Engineer: Which surface of the target does the binder cover?

Analyst: A mostly helical patch and an adjoining loop on the bacterial large ribosomal subunit protein bL12. All structures and binding changes here are computed, and none is confirmed by measurement.

Engineer: The target sequence is MADLKKFAEELVNLTVKEVNELAKILKEEYGIEPAAAAVAVAAPAAADAAPAAAEKTSFDVILKNAGGQKLQIVKLVKDLTGLGLKEAKAVVDAAPGPVKEGVSKEEAENIKKTLEESGAEVELK

The starting nanobody, numbered sequentially along its chain, is QVQLVESGGGSVQPGESLRLSCQASGRISSFAGMAWYRQAPGKQRELVARISRSGYTYYGDSAWGRFTISRDNTRNTVYLQMTSLNVEDTAVYYCNGEKYKNDNDLDPVYYWGRGTQVTVSS

Structure prediction before any mutation:
Amino acid sequence: MADLKKFAEELVNLTVKEVNELAKILKEEYGIEPAAAAVAVAAPAAADAAPAAAEKTSFDVILKNAGGQKLQIVKLVKDLTGLGLKEAKAVVDAAPGPVKEGVSKEEAENIKKTLEESGAEVELK
Amino acid sequence: QVQLVESGGGSVQPGESLRLSCQASGRISSFAGMAWYRQAPGKQRELVARISRSGYTYYGDSAWGRFTISRDNTRNTVYLQMTSLNVEDTAVYYCNGEKYKNDNDLDPVYYWGRGTQVTVSS
Repeated sequence: MADLKKFAEELVNLTVKEVNELAKILKEEYGIEPAAAAVAVAAPAAADAAPAAAEKTSFDVILKNAGGQKLQIVKLVKDLTGLGLKEAKAVVDAAPGPVKEGVSKEEAENIKKTLEESGAEVELK
Repeated sequence: QVQLVESGGGSVQPGESLRLSCQASGRISSFAGMAWYRQAPGKQRELVARISRSGYTYYGDSAWGRFTISRDNTRNTVYLQMTSLNVEDTAVYYCNGEKYKNDNDLDPVYYWGRGTQVTVSS
């Protein structure tokens, strides 16, 4: 085991851009996705989430503010809604407004968390 | 170089169901999203359904409530389950894949299959 300490130092010194590029390489070359996306793929089939959502009515995810990383937020909204790029950008530009409506509590909280991790301000109703 | 091949089209009667498949030569997980479009004679190509990389779906007005898009990353295949078909659903159905051109902008690159014919007639 050579220089794990050296590797750790290099890792913490990466810029945000370099971290994003590394994540993209891992995803594209090795099939490794962020834990939230991997959990979402495994979890959406889980029946447990559906029963809880059925008792409470649907939730709406409201984007209040895209924050300082608008390009990233547009990409996330596109992925989270299945919309085309133009439509997703329009949703972000129209903030405050709904991103996703009529989803389960668990799905709404996951979406909110994902957007907030990229700097957006999100409210569930 | 990436190829998308549709299958499962054919002739059916009104009210019947049909499942379309789209097989990719590369990994479908590399696409930012995948979709089904259709083009009826004399009409513009229109979106039927879209599925994002994370599995979220969006349906065009013509598909709402009747069609379901799904994806199997293990088989590199995207499906369109069509139910309650009517004559107006007669069209060539195209599989579509979307990738980002680069990280610095939002310009997509689209990949299209050759299409599969769906005909609904009595």

Estimate whether the binder mutation Tyr100→Trp, in CDR3, improves, impairs or maintains binding.

Analyst: It likely improves predicted binding. The starting design has no reliable pose, whereas Trp100 settles against the target's Lys75, Lys78 and Leu85. Its broad ring plausibly suits the leucine and the lysines' hydrocarbon stems. This design becomes the reference, the best so far, on which further mutations are made.

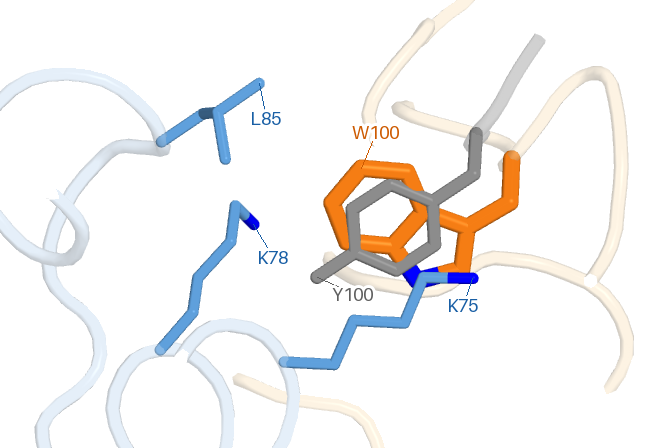
Tyr100→Trp by target Lys75, Lys78 and Leu85, with the old binder overlaid on the new pose, old side chain gray, new orange and target residues blue. Each close-up shows one of several predicted models, with close polar atoms joined by dashes; the discussion ignores those that don't recur across predictions.

Engineer: With Arg53→Gln in CDR2 and Asp103→Pro in CDR3, is the binder stronger or weaker?

Analyst: Stronger, by prediction, and both join the reference. Each position keeps its backbone hydrogen bond, 53 to target Asp79 and 103 to target Lys75. Proline may stiffen the loop, but neither mutation can be credited separately.

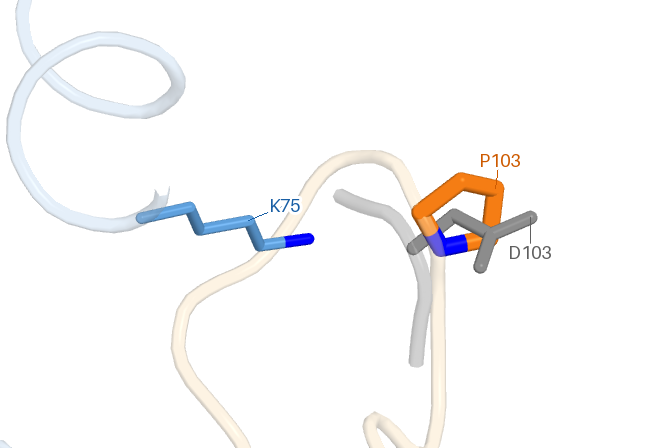
Asp103→Pro by target Lys75.

Engineer: Does Tyr56→Val in CDR2 tend to improve or spoil binding?

Analyst: Neither, as modelled, so the reference stands. Tyrosine rests on the target's Leu80 and Lys100 and hydrogen-bonds to its Glu107. Valine touches target Leu80 and Thr81, while binder Ser54 gains a bond to target Asp79's backbone, perhaps offsetting the losses.

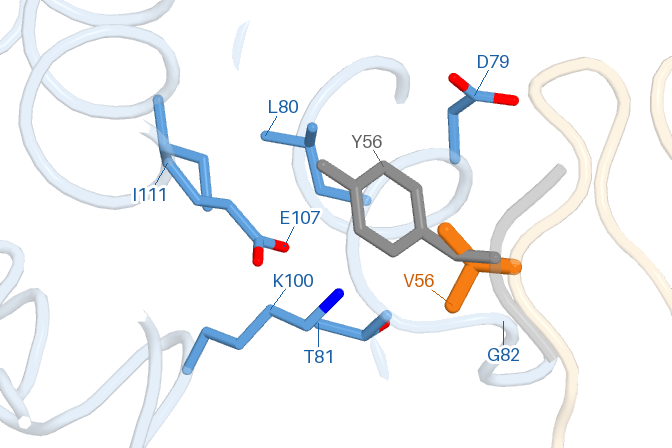
Tyr56→Val with target Leu80, Thr81, Lys100 and Glu107.

Engineer: With Asn104→Asp in CDR3, would the binder hold on more firmly?

Analyst: No, about as firmly as before in the prediction. Either residue only grazes target Leu71 and Lys75, so the charge probably finds little to engage. Asn104 stays.

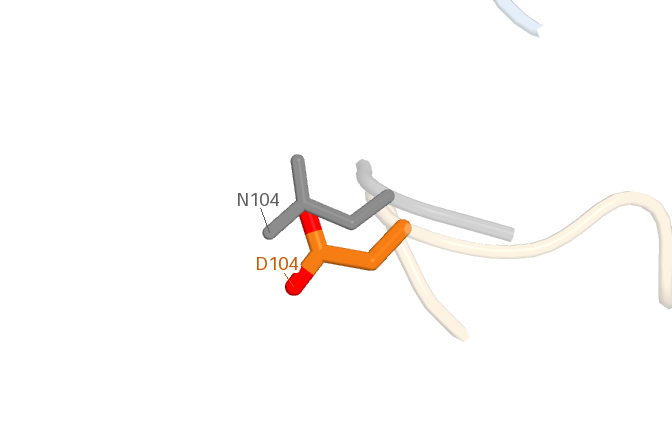
Asn104→Asp, with no target residue near enough to draw.

Engineer: Could Tyr56→Asp, Tyr58→Gly and Asn104→Lys together weaken the interaction?

Analyst: Yes, the predicted weakening is large, and they are discarded. No dependable pose remains. Tyr56 covers target Leu80 and Tyr58 covers target Gly82 and Leu83, so removing both rings may strip too much packing, though the blame cannot be divided.

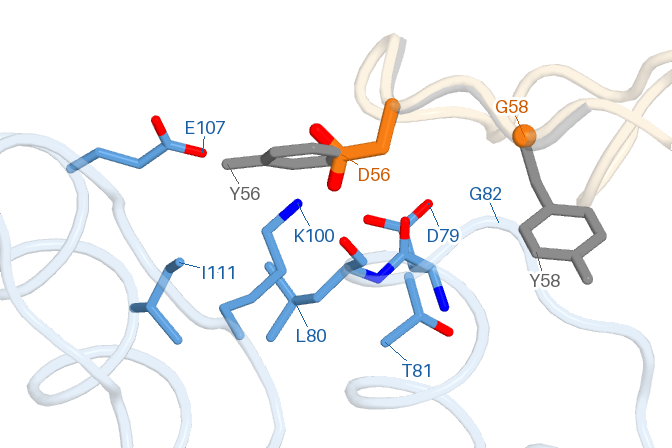
Tyr56→Asp and Tyr58→Gly, overlaid on the earlier pose, near target Leu80, Thr81 and Gly82.

Engineer: Estimate the effect of Trp100→Phe.

Analyst: It likely impairs computed binding, so tryptophan stays. Phenylalanine reaches the same target residues, Lys75, Lys78 and Leu85, but its smaller ring presumably covers them less fully.

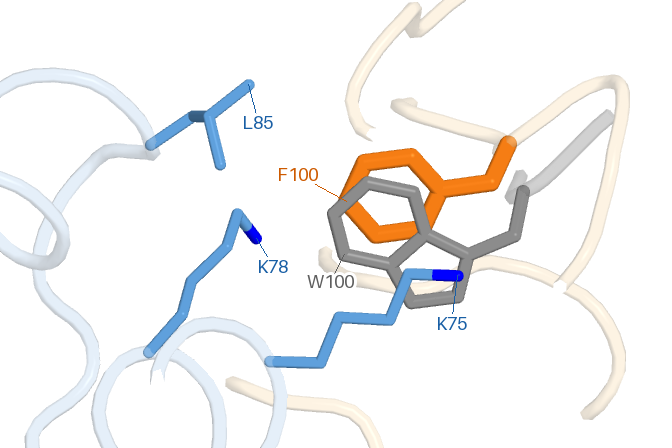
Trp100→Phe by target Lys75, Lys78 and Leu85.

Engineer: Would Asn104→Phe make a stronger or weaker binder?

Analyst: Neither; predicted binding is comparable, and the reference is unchanged. Like asparagine, the ring merely brushes target Leu71 and Lys75, suggesting a peripheral position.

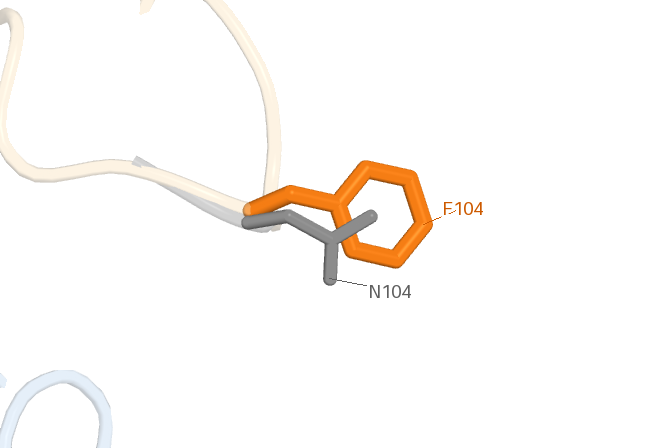
Asn104→Phe, with no target residue within drawing range.

Engineer: Does Ser54→Ala in CDR2 help or spoil binding?

Analyst: It tends to spoil it in the prediction, so serine stays. Alanine keeps the backbone hydrogen bond to target Asp79 but loses the one from serine's hydroxyl, the probable cost.

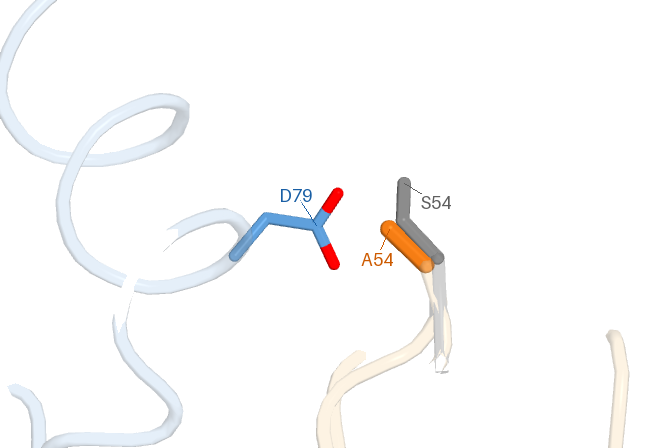
Ser54→Ala by target Asp79.

Engineer: Would Trp100→Tyr, Asn104→Asp and Asp105→Ser give a firmer hold?

Analyst: No, a looser one is predicted, and they are dropped. Tyr100 retains target Lys75 but loses Lys78 and Leu85. Position 104 remains marginal, and 105 keeps its backbone bond to target Lys75. Losing tryptophan fits the earlier results, although Ser105 may contribute.

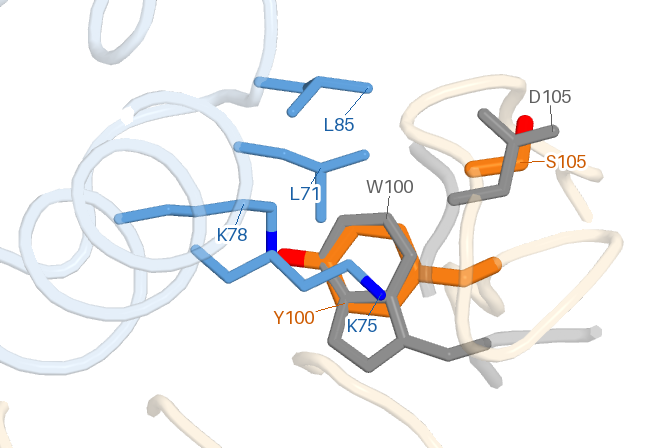
Trp100→Tyr and Asp105→Ser near target Leu71, Lys75, Lys78 and Leu85.

Engineer: Could Leu106→Phe in CDR3 weaken the interaction?

Analyst: Yes, it is expected to, so leucine stays. Leucine nestles among the target's Leu71, Val74, Lys75, Leu85 and Lys89. Phenylalanine loses both lysines, suggesting that a flat ring fits less well than a branched chain.

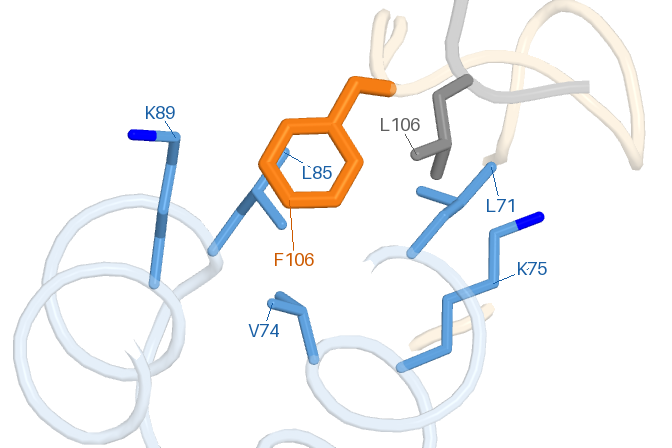
Leu106→Phe among target Leu71, Val74, Lys75, Leu85 and Lys89.

Engineer: Estimate the effect of Lys99→Arg with Leu106→Ile, both in CDR3.

Analyst: They likely impair modelled binding and are not kept. Neither residue at 99 contacts the target consistently, and Ile106 loses target Val74 while retaining leucine's other partners. Either mutation could be responsible.

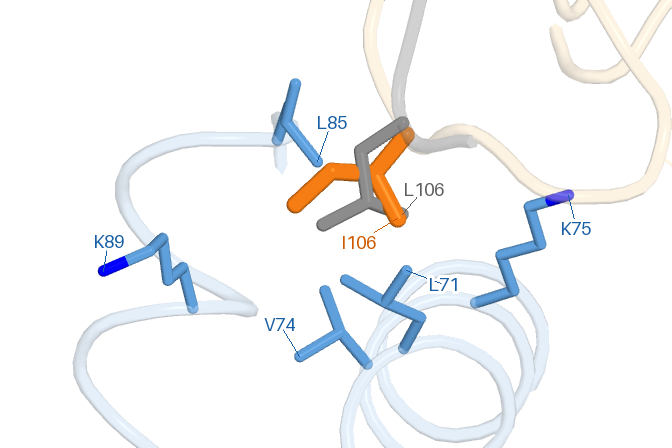
Leu106→Ile among target Leu71, Val74, Lys75, Leu85 and Lys89.

Engineer: With Tyr56→Val, Leu106→Ile and Pro108→Leu, is the binder stronger or weaker?

Analyst: Much stronger, by prediction, and this becomes the reference. Val56 again trades target Lys100 and Glu107 for Thr81, with binder Ser54 gaining its extra bond. Ile106 keeps all of leucine's partners. Leu108, in CDR3, lies against target Leu85 as proline does, so the contacts alone do not explain so large a gain.

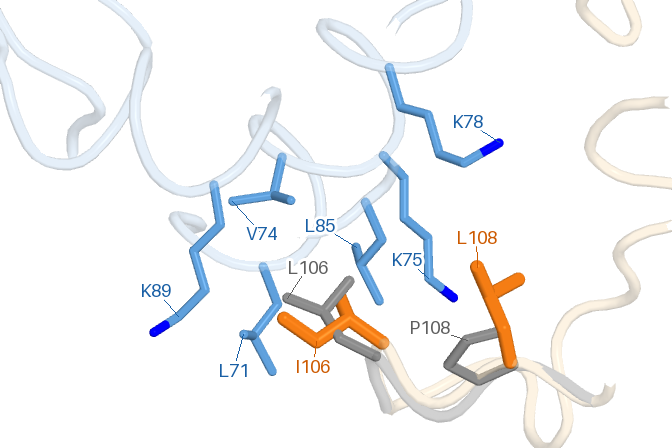
Leu106→Ile and Pro108→Leu near target Leu71, Val74 and Leu85, with the old binder overlaid on the new pose.

Engineer: Do Ser52→Leu in CDR2 and Leu108→Asn improve or spoil binding?

Analyst: They spoil it badly in the prediction, and both are rejected. The pose becomes uncertain. Ser52 hydrogen-bonds to target Asp79's side chain and backbone, which leucine's side chain cannot do, and polar asparagine may suit target Leu85 poorly. Either could matter.

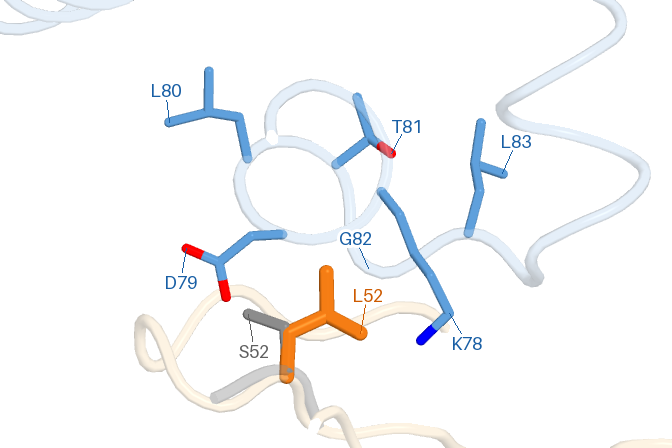
Ser52→Leu, overlaid on the earlier pose, near target Lys78, Asp79 and Leu80.

Engineer: Would reverting with Ile106→Leu give a firmer hold?

Analyst: No, about the same is predicted, so Ile106 stays. Leucine loses only target Lys89. This design differs from the earlier one with Tyr56→Val alone just by Pro108→Leu, which points to Leu108 as the main source of the large gain, at least alongside Val56. It may cover target Leu85 better or free the loop's backbone.

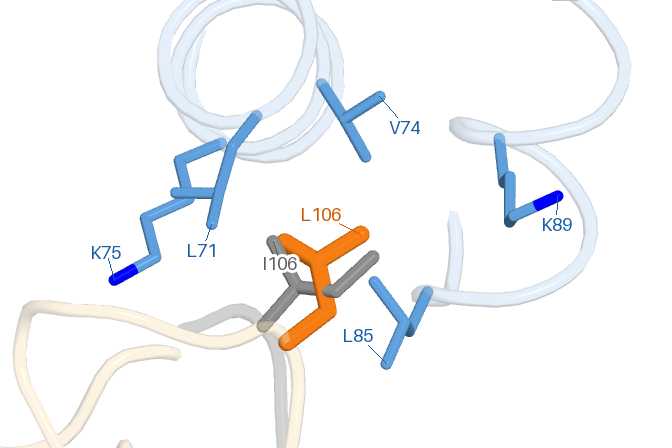
Ile106→Leu among target Leu71, Val74, Lys75, Leu85 and Lys89.

Engineer: Could Ser54→Gly, Asp105→Trp and Leu108→Ser weaken the interaction?

Analyst: Yes, severely, as computed, and none is kept. There is no trustworthy pose. The design removes the hydroxyl bonding to target Asp79, shrinks the side chain against target Leu85, and adds bulk where the backbone meets target Lys75. Their separate effects are unknown.

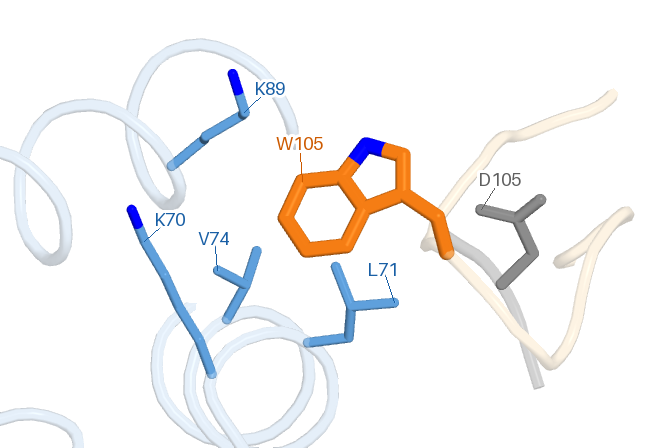
Asp105→Trp, overlaid on the earlier pose, near target Lys70, Leu71, Val74 and Lys89.

Engineer: Estimate the effect of Tyr58→Thr in CDR2.

Analyst: It likely impairs predicted binding, so tyrosine stays. Threonine gains a hydrogen bond to target Gly82's backbone, and binder Val56 now touches that glycine too, but contact with target Leu83 disappears. The ring's coverage appears to be worth more.

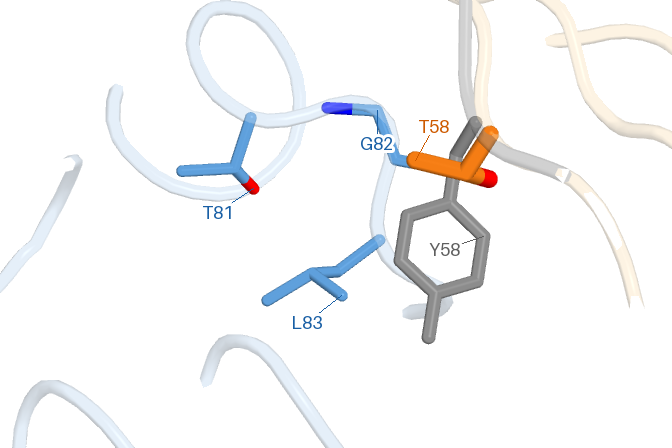
Tyr58→Thr by target Thr81, Gly82 and Leu83.

Engineer: Would Gly33→Ala in CDR1 make a stronger or weaker binder?

Analyst: Stronger, as modelled, and it joins the reference. Both residues only skim target Lys78, so contacts offer no explanation. Alanine might steady the loop.

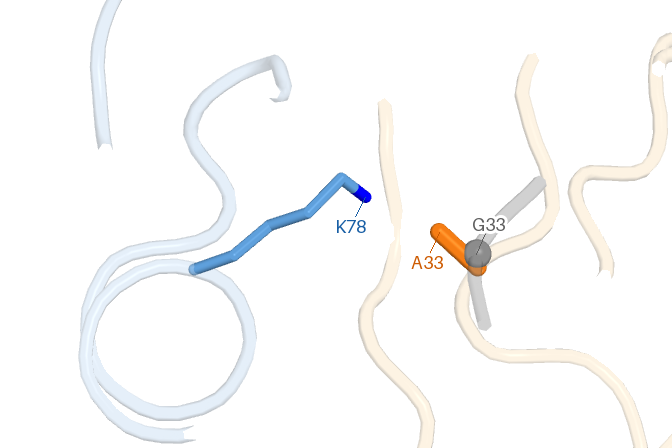
Gly33→Ala near target Lys78.

Engineer: Do Ala32→Asn in CDR1, Val56→Lys and Ile106→Arg improve or spoil binding?

Analyst: They are predicted to spoil it greatly, so the reference stands. No convincing pose emerges. Ala32 hardly meets target Asp79, but Val56 sits on target Leu80 and Thr81, and Ile106 on target Leu71, Val74 and Lys75. Positive charges plausibly suit those largely nonpolar contacts poorly, though no mutation is isolated.

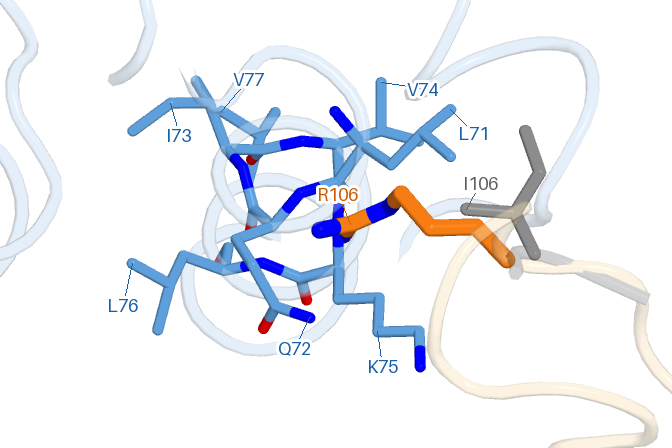
Ile106→Arg, overlaid on the earlier pose, near target Leu71, Val74 and Lys75.

Engineer: Which design is best overall?

Analyst: The one carrying Gly33→Ala, Arg53→Gln, Tyr56→Val, Tyr100→Trp, Asp103→Pro, Leu106→Ile and Pro108→Leu. Its predicted binding is far better than the start's, with a confidently modelled interface.

Its sequence is QVQLVESGGGSVQPGESLRLSCQASGRISSFAAMAWYRQAPGKQRELVARISQSGVTYYGDSAWGRFTISRDNTRNTVYLQMTSLNVEDTAVYYCNGEKWKNPNDIDLVYYWGRGTQVTVSS

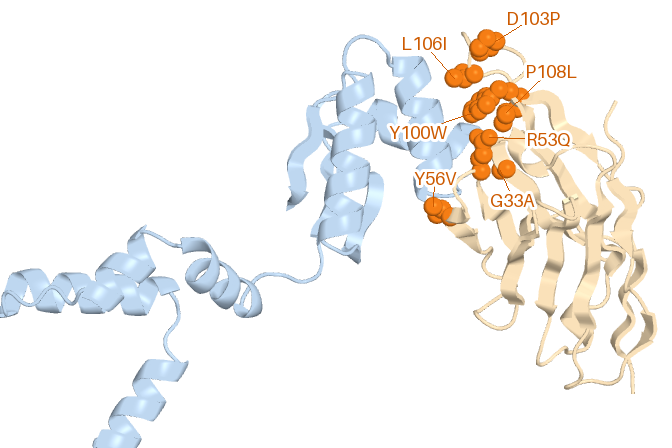
The final complex, target pale blue and binder pale orange, with side chains that differ from the start as orange spheres.

Engineer: What does this target want from a binder?

Analyst: The predictions favor nonpolar CDR3 packing on the target's helices: tryptophan at binder position 100 over target Lys75, Lys78 and Leu85, isoleucine or leucine at 106 against target Leu71 and Val74, and leucine at 108 on target Leu85. Binder Glu98 forms a salt bridge with target Lys78, while the backbone at 102, 103 and 105 bonds to target Lys75.

In CDR2, they favor small hydroxyl side chains at 52 and 54 for target Asp79, valine at 56 on target Leu80, and tyrosine at 58 over target Gly82 and Leu83. Binder Arg50 also engages that loop, despite lying near the like charge of target Lys78. Alanine is preferred to glycine at 33, and 104 tolerates varied side chains.

They disfavor smaller rings at 100, phenylalanine at 106, and losing Ser54's hydroxyl or Tyr58's ring. Charges at 56 or 106, polar residues at 108 and bulk at 52 also look risky, though that evidence comes only from combined mutations.